# Fitting a helical minibinder to ribosomal protein uL23

The surface covered by this binder was a patch of strands, flanking loops and a little helix, where lysines and arginines mingled with aliphatic and aromatic side chains. It belonged to the large ribosomal subunit protein uL23 from the Parcubacteria group, and the 94-residue minibinder met it mainly through two helices.

Target sequence: MGAESRAYAVLVRPIVSEKAALSENRGVYSFAVARGAGKTDIVQAVEDVYGIRPAAVRVMNFDGKTTRFGRQSGRRKDWKKAVVTLPQGKTINIHEGV

Starting binder: GPSPVTDELRDRIMLRLMRVELEFLVRARGDDETFDRLHRKMKRLVYALLDEIDGLSLEEQERRFQEAVEEAKRSFEEIVRAFEERQRRRRRRQ

The two are predicted to dock like this:
């Protein structure tokens, strides 16, 4: 599996802002990421896909046991979110993937 | 009729609130405490909404979802304004 394919196994989807086109100096992006992904995996994936190494990554989990009717079987897909901060002055265009 | 919250609706709600949150994360760039507060608030709002709407009609589920989006915007604004006020005080002390 190539580096780009592994990167898309880590970066499940970008979270697109409702005002995504406001400023090139925004520098903060959110991704839904694979359940098993850690900060190092996400840093590498972003660099592989977008060519820019993040300055910071925060990983935040949504607990899969919180379905209100359910046991664990009623909720099997935990959400994991990564908030990626790029170096000052760097941006990525998540719409076009270049 | 009564409708359970599907996995698809739950994902749509979570993605929508993550999109709303992102604009506030941009304003709080560089502050881990504020990022944590935004995430905890979003998580709490998502789970409260899911609990509230399960079993409601599809129409009522959508209505409550849109109300929750507006509540999230207000709550996130409050969190980020508190951060911005702290930053103003910090600059004055320098």

Every structure and binding outcome here was computed by a predictive model, not measured. A script chose the mutations, and each candidate was built on and compared with the incumbent, the best design so far.

## Helix 1 and its neighbours on the target's strands

The first candidate changed R to E at position 19, in helix 1, and L to V at position 38, in helix 2. Binder R19 had rested on target I15 and V16, while L38 had no lasting target contact. The variant was predicted to bind tighter and became the incumbent, carrying both mutations forward. The new glutamate lay against target S17, V38 stayed out of contact, and binder L22, V26 and K43 gained contacts. An acid may have suited this basic surface better, though neither mutation was tested alone.

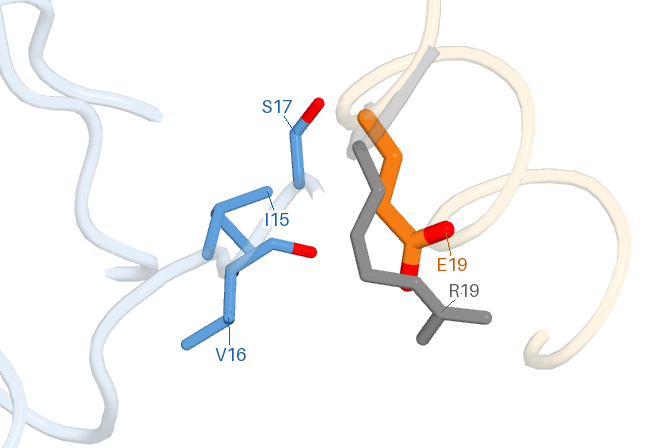
R to E at position 19 beside target I15, V16 and S17, with the old side chain gray, the new one orange and target residues blue. Each close-up shows one of several predicted models, with close polar atoms joined by dashes; the text follows the consensus of the predictions, so the two can differ.

Next came M to E at position 18 and F to Y at position 35, in helix 2. The methionine had nestled among target I15, F62, W79 and K81, and the phenylalanine against target R58 and V83. This candidate came out far behind the incumbent in predicted binding. Binder E18 formed a salt bridge with K81 but lost F62, Y35 kept only R58, and binder D11 let go of W79. The new bridge probably could not repay the cost of putting a charge in a greasy pocket.

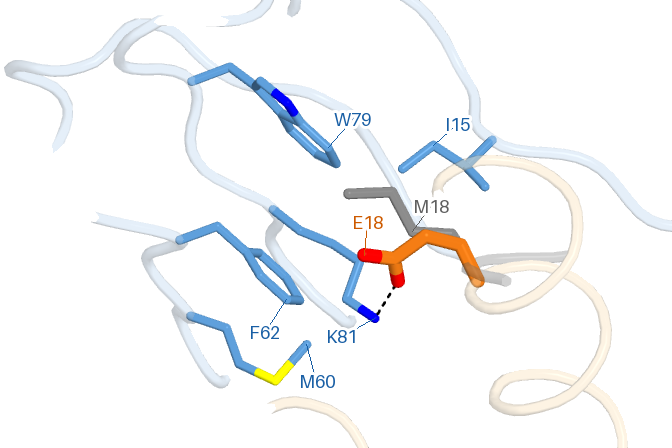
M to E at position 18, with target I15, F62, W79 and K81.

E to K at position 19 was paired with Y to F at position 47, in helix 2. The glutamate had touched target S17; the tyrosine had leaned on target F62 and hydrogen-bonded to the backbone of D63. The pair was expected to lower affinity sharply. The lysine still reached S17, while the phenylalanine met F62 and G64 without the hydrogen bond. Either the restored positive charge or the missing hydroxyl could have been responsible.

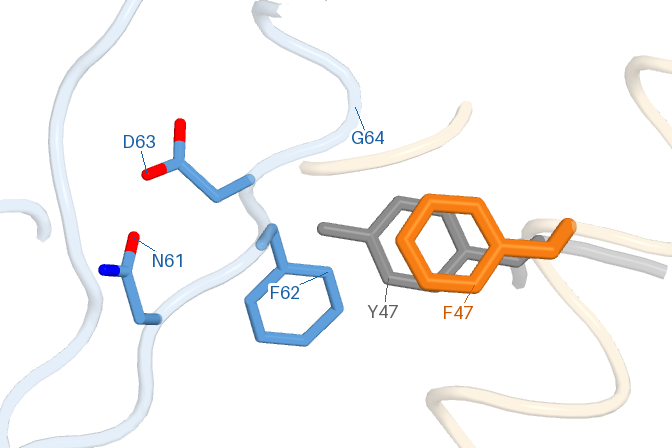
Y to F at position 47, with target F62, D63 and G64.

Another candidate combined L to I at position 15 with R to Y at position 29, in the loop between the helices. The leucine had touched target R13 and W79. The arginine had lain along target V28, T85 and Q88, hydrogen-bonding to Q88 and the backbones of R26 and L86. The incumbent remained the better predicted binder. The isoleucine lost R13, and the tyrosine bonded to the L86 and Q88 backbones but not to R26. Both replacements may have fitted less snugly.

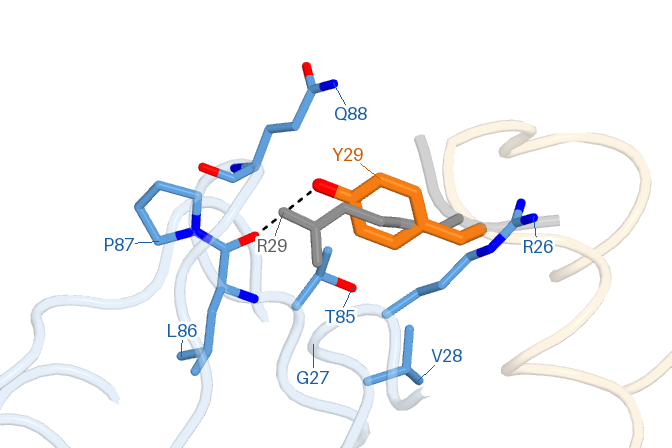
R to Y at position 29, with target R26, V28, T85, L86 and Q88.

## Helix 1 from target S17 to K81

E to D at position 19 and E to A at position 21 replaced the glutamate beside target S17 and another that made a salt bridge with target K81. Predicted binding was greatly reduced. The binder shifted, leaving its D19 just grazing K81 and its A21 on target M60, while its M18 slid off target I15. The lost bridge may have been holding the helix in register.

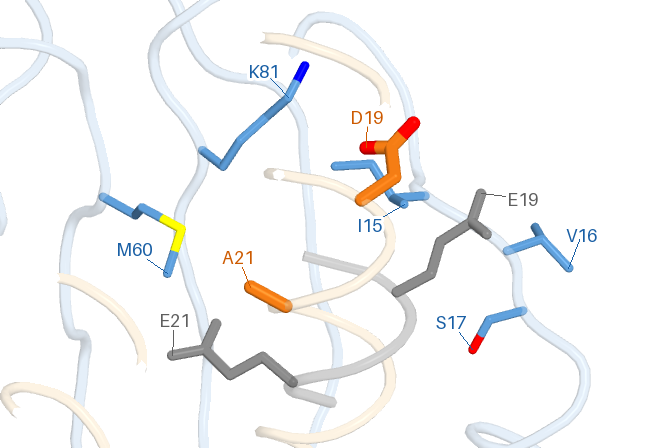
E to D at position 19 and E to A at position 21, with target S17, M60 and K81.

R to K at position 27 altered a helix 1 residue with no regular target partner. With it came K to H at position 43, where the helix 2 lysine had touched target F62 and bonded to the N61 backbone. Variant and incumbent were predicted to bind about the same, so neither mutation was kept. The new lysine brushed target N25, and the histidine preserved both old contacts while adding target M60, which probably made it an adequate substitute.

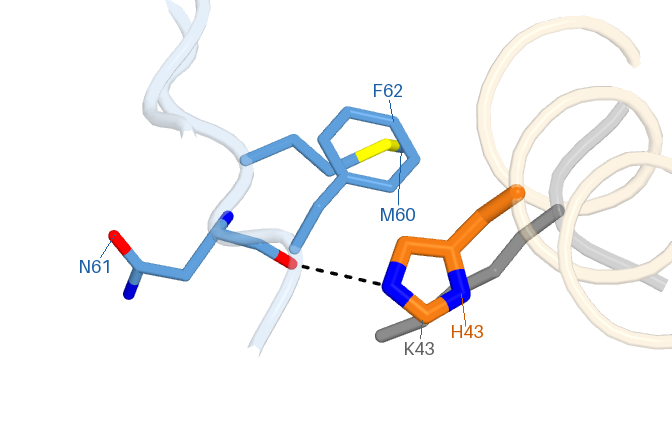
K to H at position 43, with target M60, N61 and F62.

E to Q at position 21 and E to D at position 23 changed the partners of target K81 and target K19, respectively. In the prediction, this candidate fell far behind the incumbent. The model could not place it reliably, so there were no new contacts to read. Glutamine has glutamate's length without its charge, hinting that the charge mattered, although the shorter acid at 23 may have contributed.

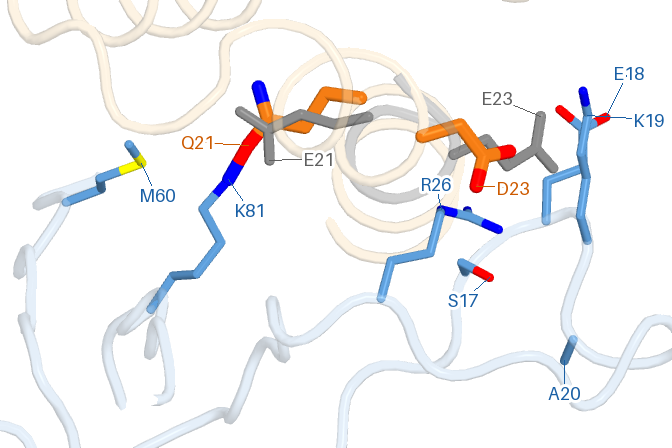
E to Q at position 21 and E to D at position 23, with target S17, K19 and K81.

V to I at position 26 came with F to I at position 35. The valine had sat against target A20 and S23, the phenylalanine against target R58 and V83. These mutations were expected to lower affinity. Binder I26 touched target A20, R26 and V28, binder I35 kept only R58, and binder L22 lost target V28 and S30. The extra bulk at 26 may have nudged helix 1 out of place.

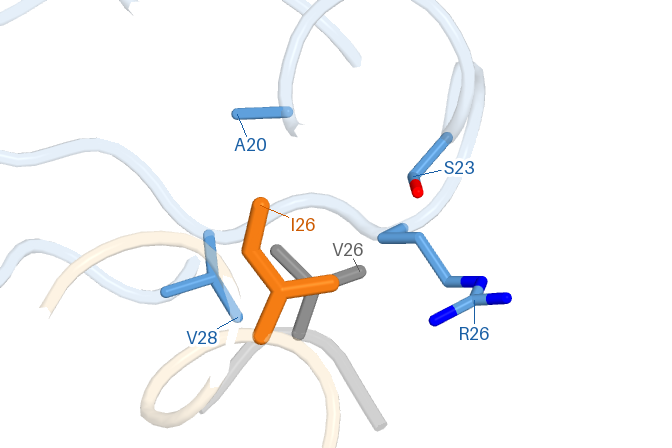
V to I at position 26, with target A20, S23, R26 and V28.

E to K at position 21 reversed the charge facing target K81, alongside Y to F at position 47, where the tyrosine had engaged target F62 and the D63 backbone. The incumbent was by far the better predicted binder. No trustworthy arrangement of the complex emerged. Repulsion between the two lysines was a plausible cause, but the hydroxyl had gone too.

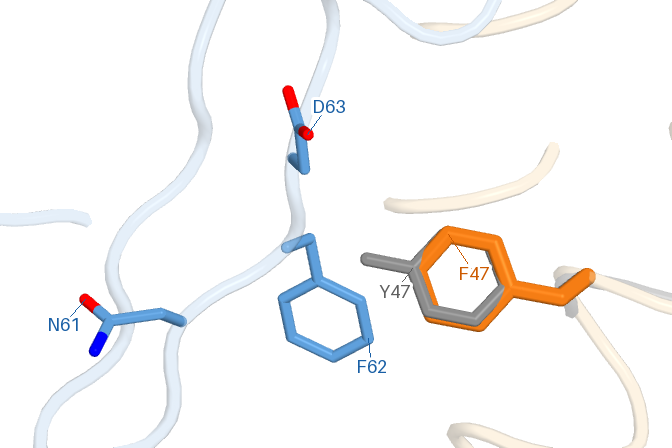
Y to F at position 47, laid onto the earlier design's pose, with target N61, F62 and D63.

## Around target W79, F62 and the long loop

R to L at position 10, early in helix 1, was tried with F to Y at position 35. The arginine had only skimmed target G64 and K77, while the phenylalanine had touched target R58 and V83. Predicted binding improved, and both mutations passed into a new incumbent. Binder L10 settled on target W79, and Y35 kept R58. Elsewhere, binder P4 reached target F69, and binder L50 and D54 engaged target R76, the latter through a salt bridge.

Trading a charge near K77 for a nonpolar contact with tryptophan probably helped, though it was not isolated. The tyrosine's presence here also pointed to E18 as the main problem in the earlier pairing.

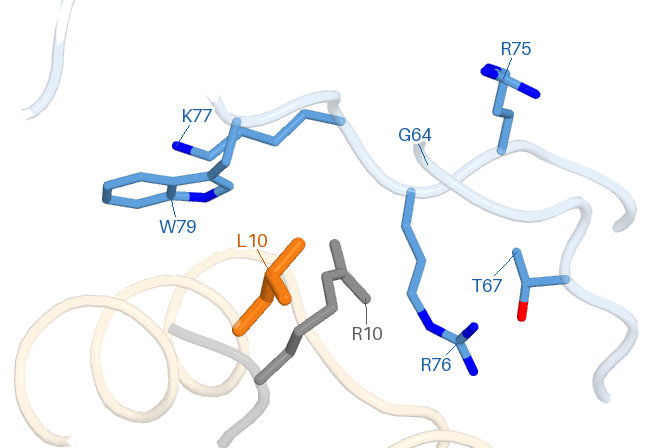
R to L at position 10, with target G64, K77 and W79.

In helix 2, E to A at position 33 changed a residue without a stable target contact, and M to F at position 42 changed one resting on target F62. The variant was predicted to bind about as well as the incumbent, which stayed. The alanine remained uninvolved, while the ring touched F62 and target K81. Losses at binder V26 and R29 may have offset that gain.

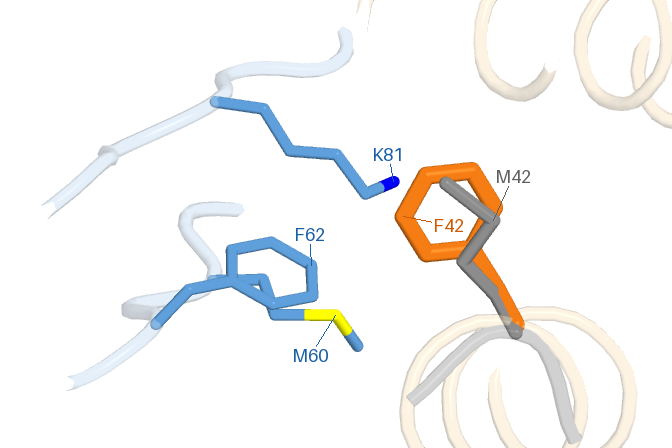
M to F at position 42, with target M60, F62 and K81.

S to G at position 3, in the N-terminal loop, accompanied E to A at position 21. The serine had hardly reached target F69; the glutamate had bridged to target K81. This candidate landed far behind in predicted binding, and its placement was too uncertain to interpret. With the serine so marginal, the missing salt bridge was the likelier cause.

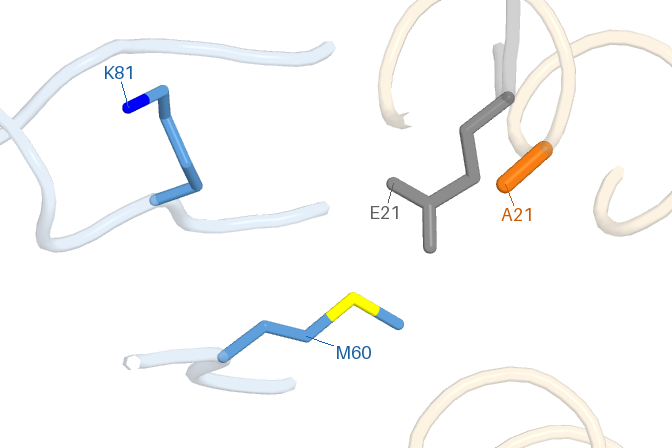
E to A at position 21, with target M60 and K81.

E to L at position 23 was combined with L to V at position 50, in helix 2. The glutamate had hydrogen-bonded to target S17 and touched target K19, and the leucine had met target R76. Affinity was expected to drop. Binder L23 lay against target K19 and A20 without the hydrogen bond, V50 retained R76, and binder L10 lost target W79. The site beside S17 may have needed a polar partner.

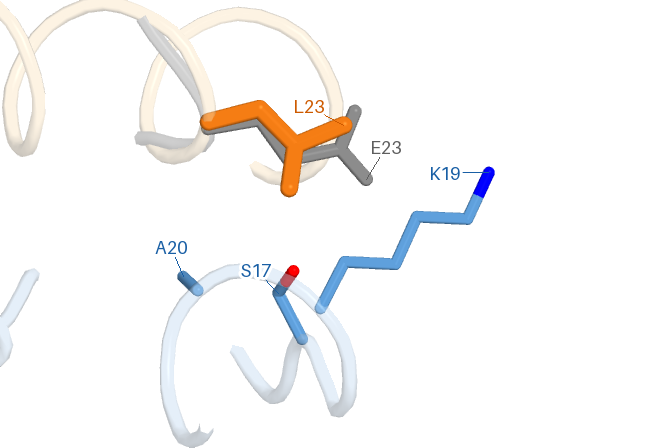
E to L at position 23, with target S17, K19 and A20.

E to N at position 21 and Y to L at position 47 replaced the salt-bridge partner of target K81 and the tyrosine that held target K65 and the D63 backbone. The incumbent won the predicted comparison by a wide margin. The asparagine still hydrogen-bonded to K81, while the leucine found no consistent partner. A neutral bond seemed a poor substitute for the charge pair, though the lost tyrosine may have shared the blame.

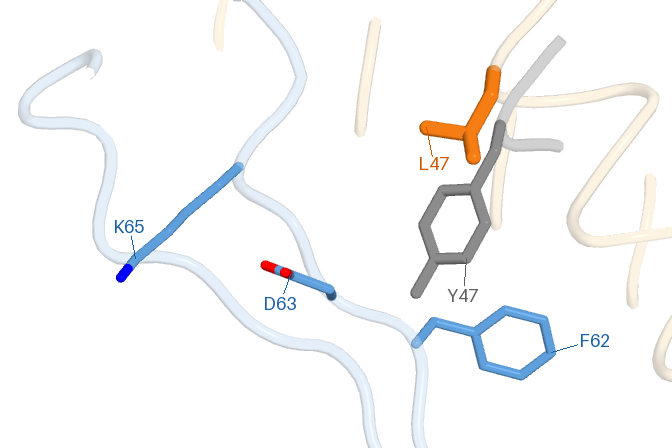
Y to L at position 47, with target F62, D63 and K65.

## The rim of the interface

L to R at position 15 and Y to R at position 35 altered a leucine touching target R13 and W79 and a tyrosine touching target R58. Predicted binding was essentially unchanged, and neither was kept. Binder R15 preserved both contacts despite the like charge of R13, and binder R35 hydrogen-bonded to target T85. Arginine's long nonpolar stem may have stood in for leucine.

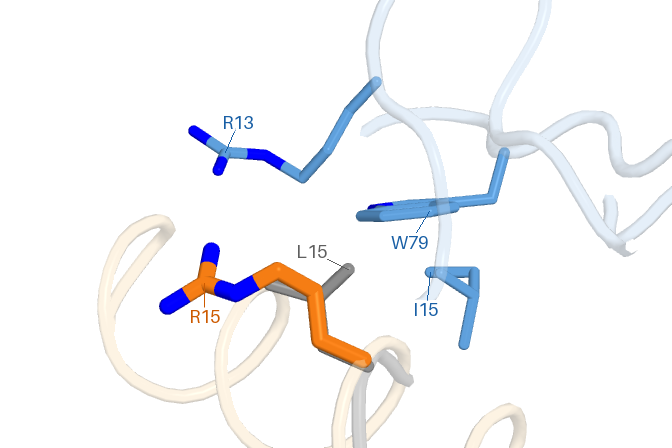
L to R at position 15, with target R13, I15 and W79.

P to Y at position 4 came with R to Q at position 27. The proline had rested on target F69, and the arginine had glanced off target N25. The variant and the incumbent were predicted to bind alike, so the incumbent stood. The tyrosine spread over target T67, F69 and G70 and bonded to the F69 backbone, while the glutamine still only brushed N25. The contacts did not explain the lack of gain.

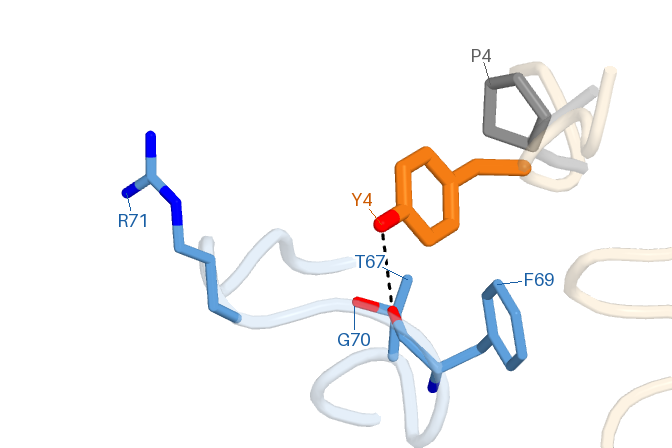
P to Y at position 4, with target T67, F69 and G70.

M to L at position 14 and V to Q at position 26 both fell in helix 1. The methionine had touched target F62 and W79, the valine target A20, S23 and V28. This candidate trailed the incumbent in predicted binding. The leucine kept both partners, and the glutamine added hydrogen bonds to target N25 and V28 but lost S23. Binder L10 also left W79. As with isoleucine, a larger residue at 26 may have fitted poorly.

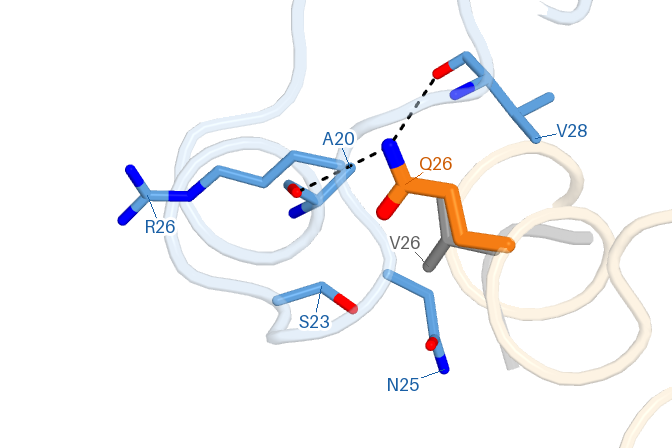
V to Q at position 26, with target A20, S23, N25 and V28.

R to D at position 29 was paired with Y to A at position 47. The arginine had touched target N25, V28 and T85 and bonded to target Q88 and the R26 and L86 backbones; the tyrosine had held target D63 and K65. The pair was expected to reduce affinity. The aspartate only grazed target R26, and the alanine had no dependable contact. Both were probably too short to reach the old partners.

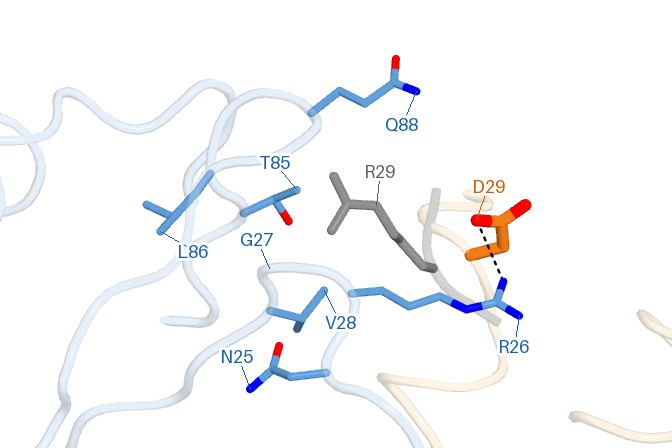
R to D at position 29, with target R26, V28, T85, L86 and Q88.

## The interface as a whole

The best design carried R to L at position 10, R to E at position 19, F to Y at position 35 and L to V at position 38. It was predicted to bind far better than the start, with a confidently modelled interface.

Final binder: GPSPVTDELLDRIMLRLMEVELEFLVRARGDDETYDRVHRKMKRLVYALLDEIDGLSLEEQERRFQEAVEEAKRSFEEIVRAFEERQRRRRRRQ

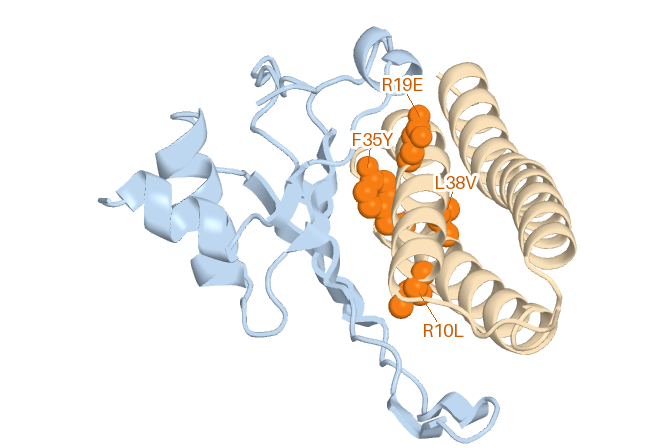
The final complex, with the target pale blue, the binder pale orange and side chains that differ from the start as orange spheres.

Because mutations came in pairs, preferences at single positions remained inferences. Most clearly, the predictions favored glutamate at binder position 21, opposite target K81: every candidate that replaced it fared far worse. They also favored nonpolar side chains at binder positions 10, 14 and 18 around target W79, glutamates at 19 and 23 near target S17, and a compact valine at 26. Arginine at 29 and tyrosine at 47 supplied the reach and hydrogen bonds to engage the target's loop backbones. Binder L22 against target A20 and V28, and the salt bridges from binder D11, D32 and D54 to target K77, R58 and R76, were never directly tested.

Binder positions 4, 27, 33, 35, 42 and 43 tolerated the alternatives in at least one pairing, as did arginine at 15. The predictions argued against an acid at 18, a positive charge at 19, extra bulk at 26, short side chains at 29 and 47, and above all giving up the acid that faced target K81.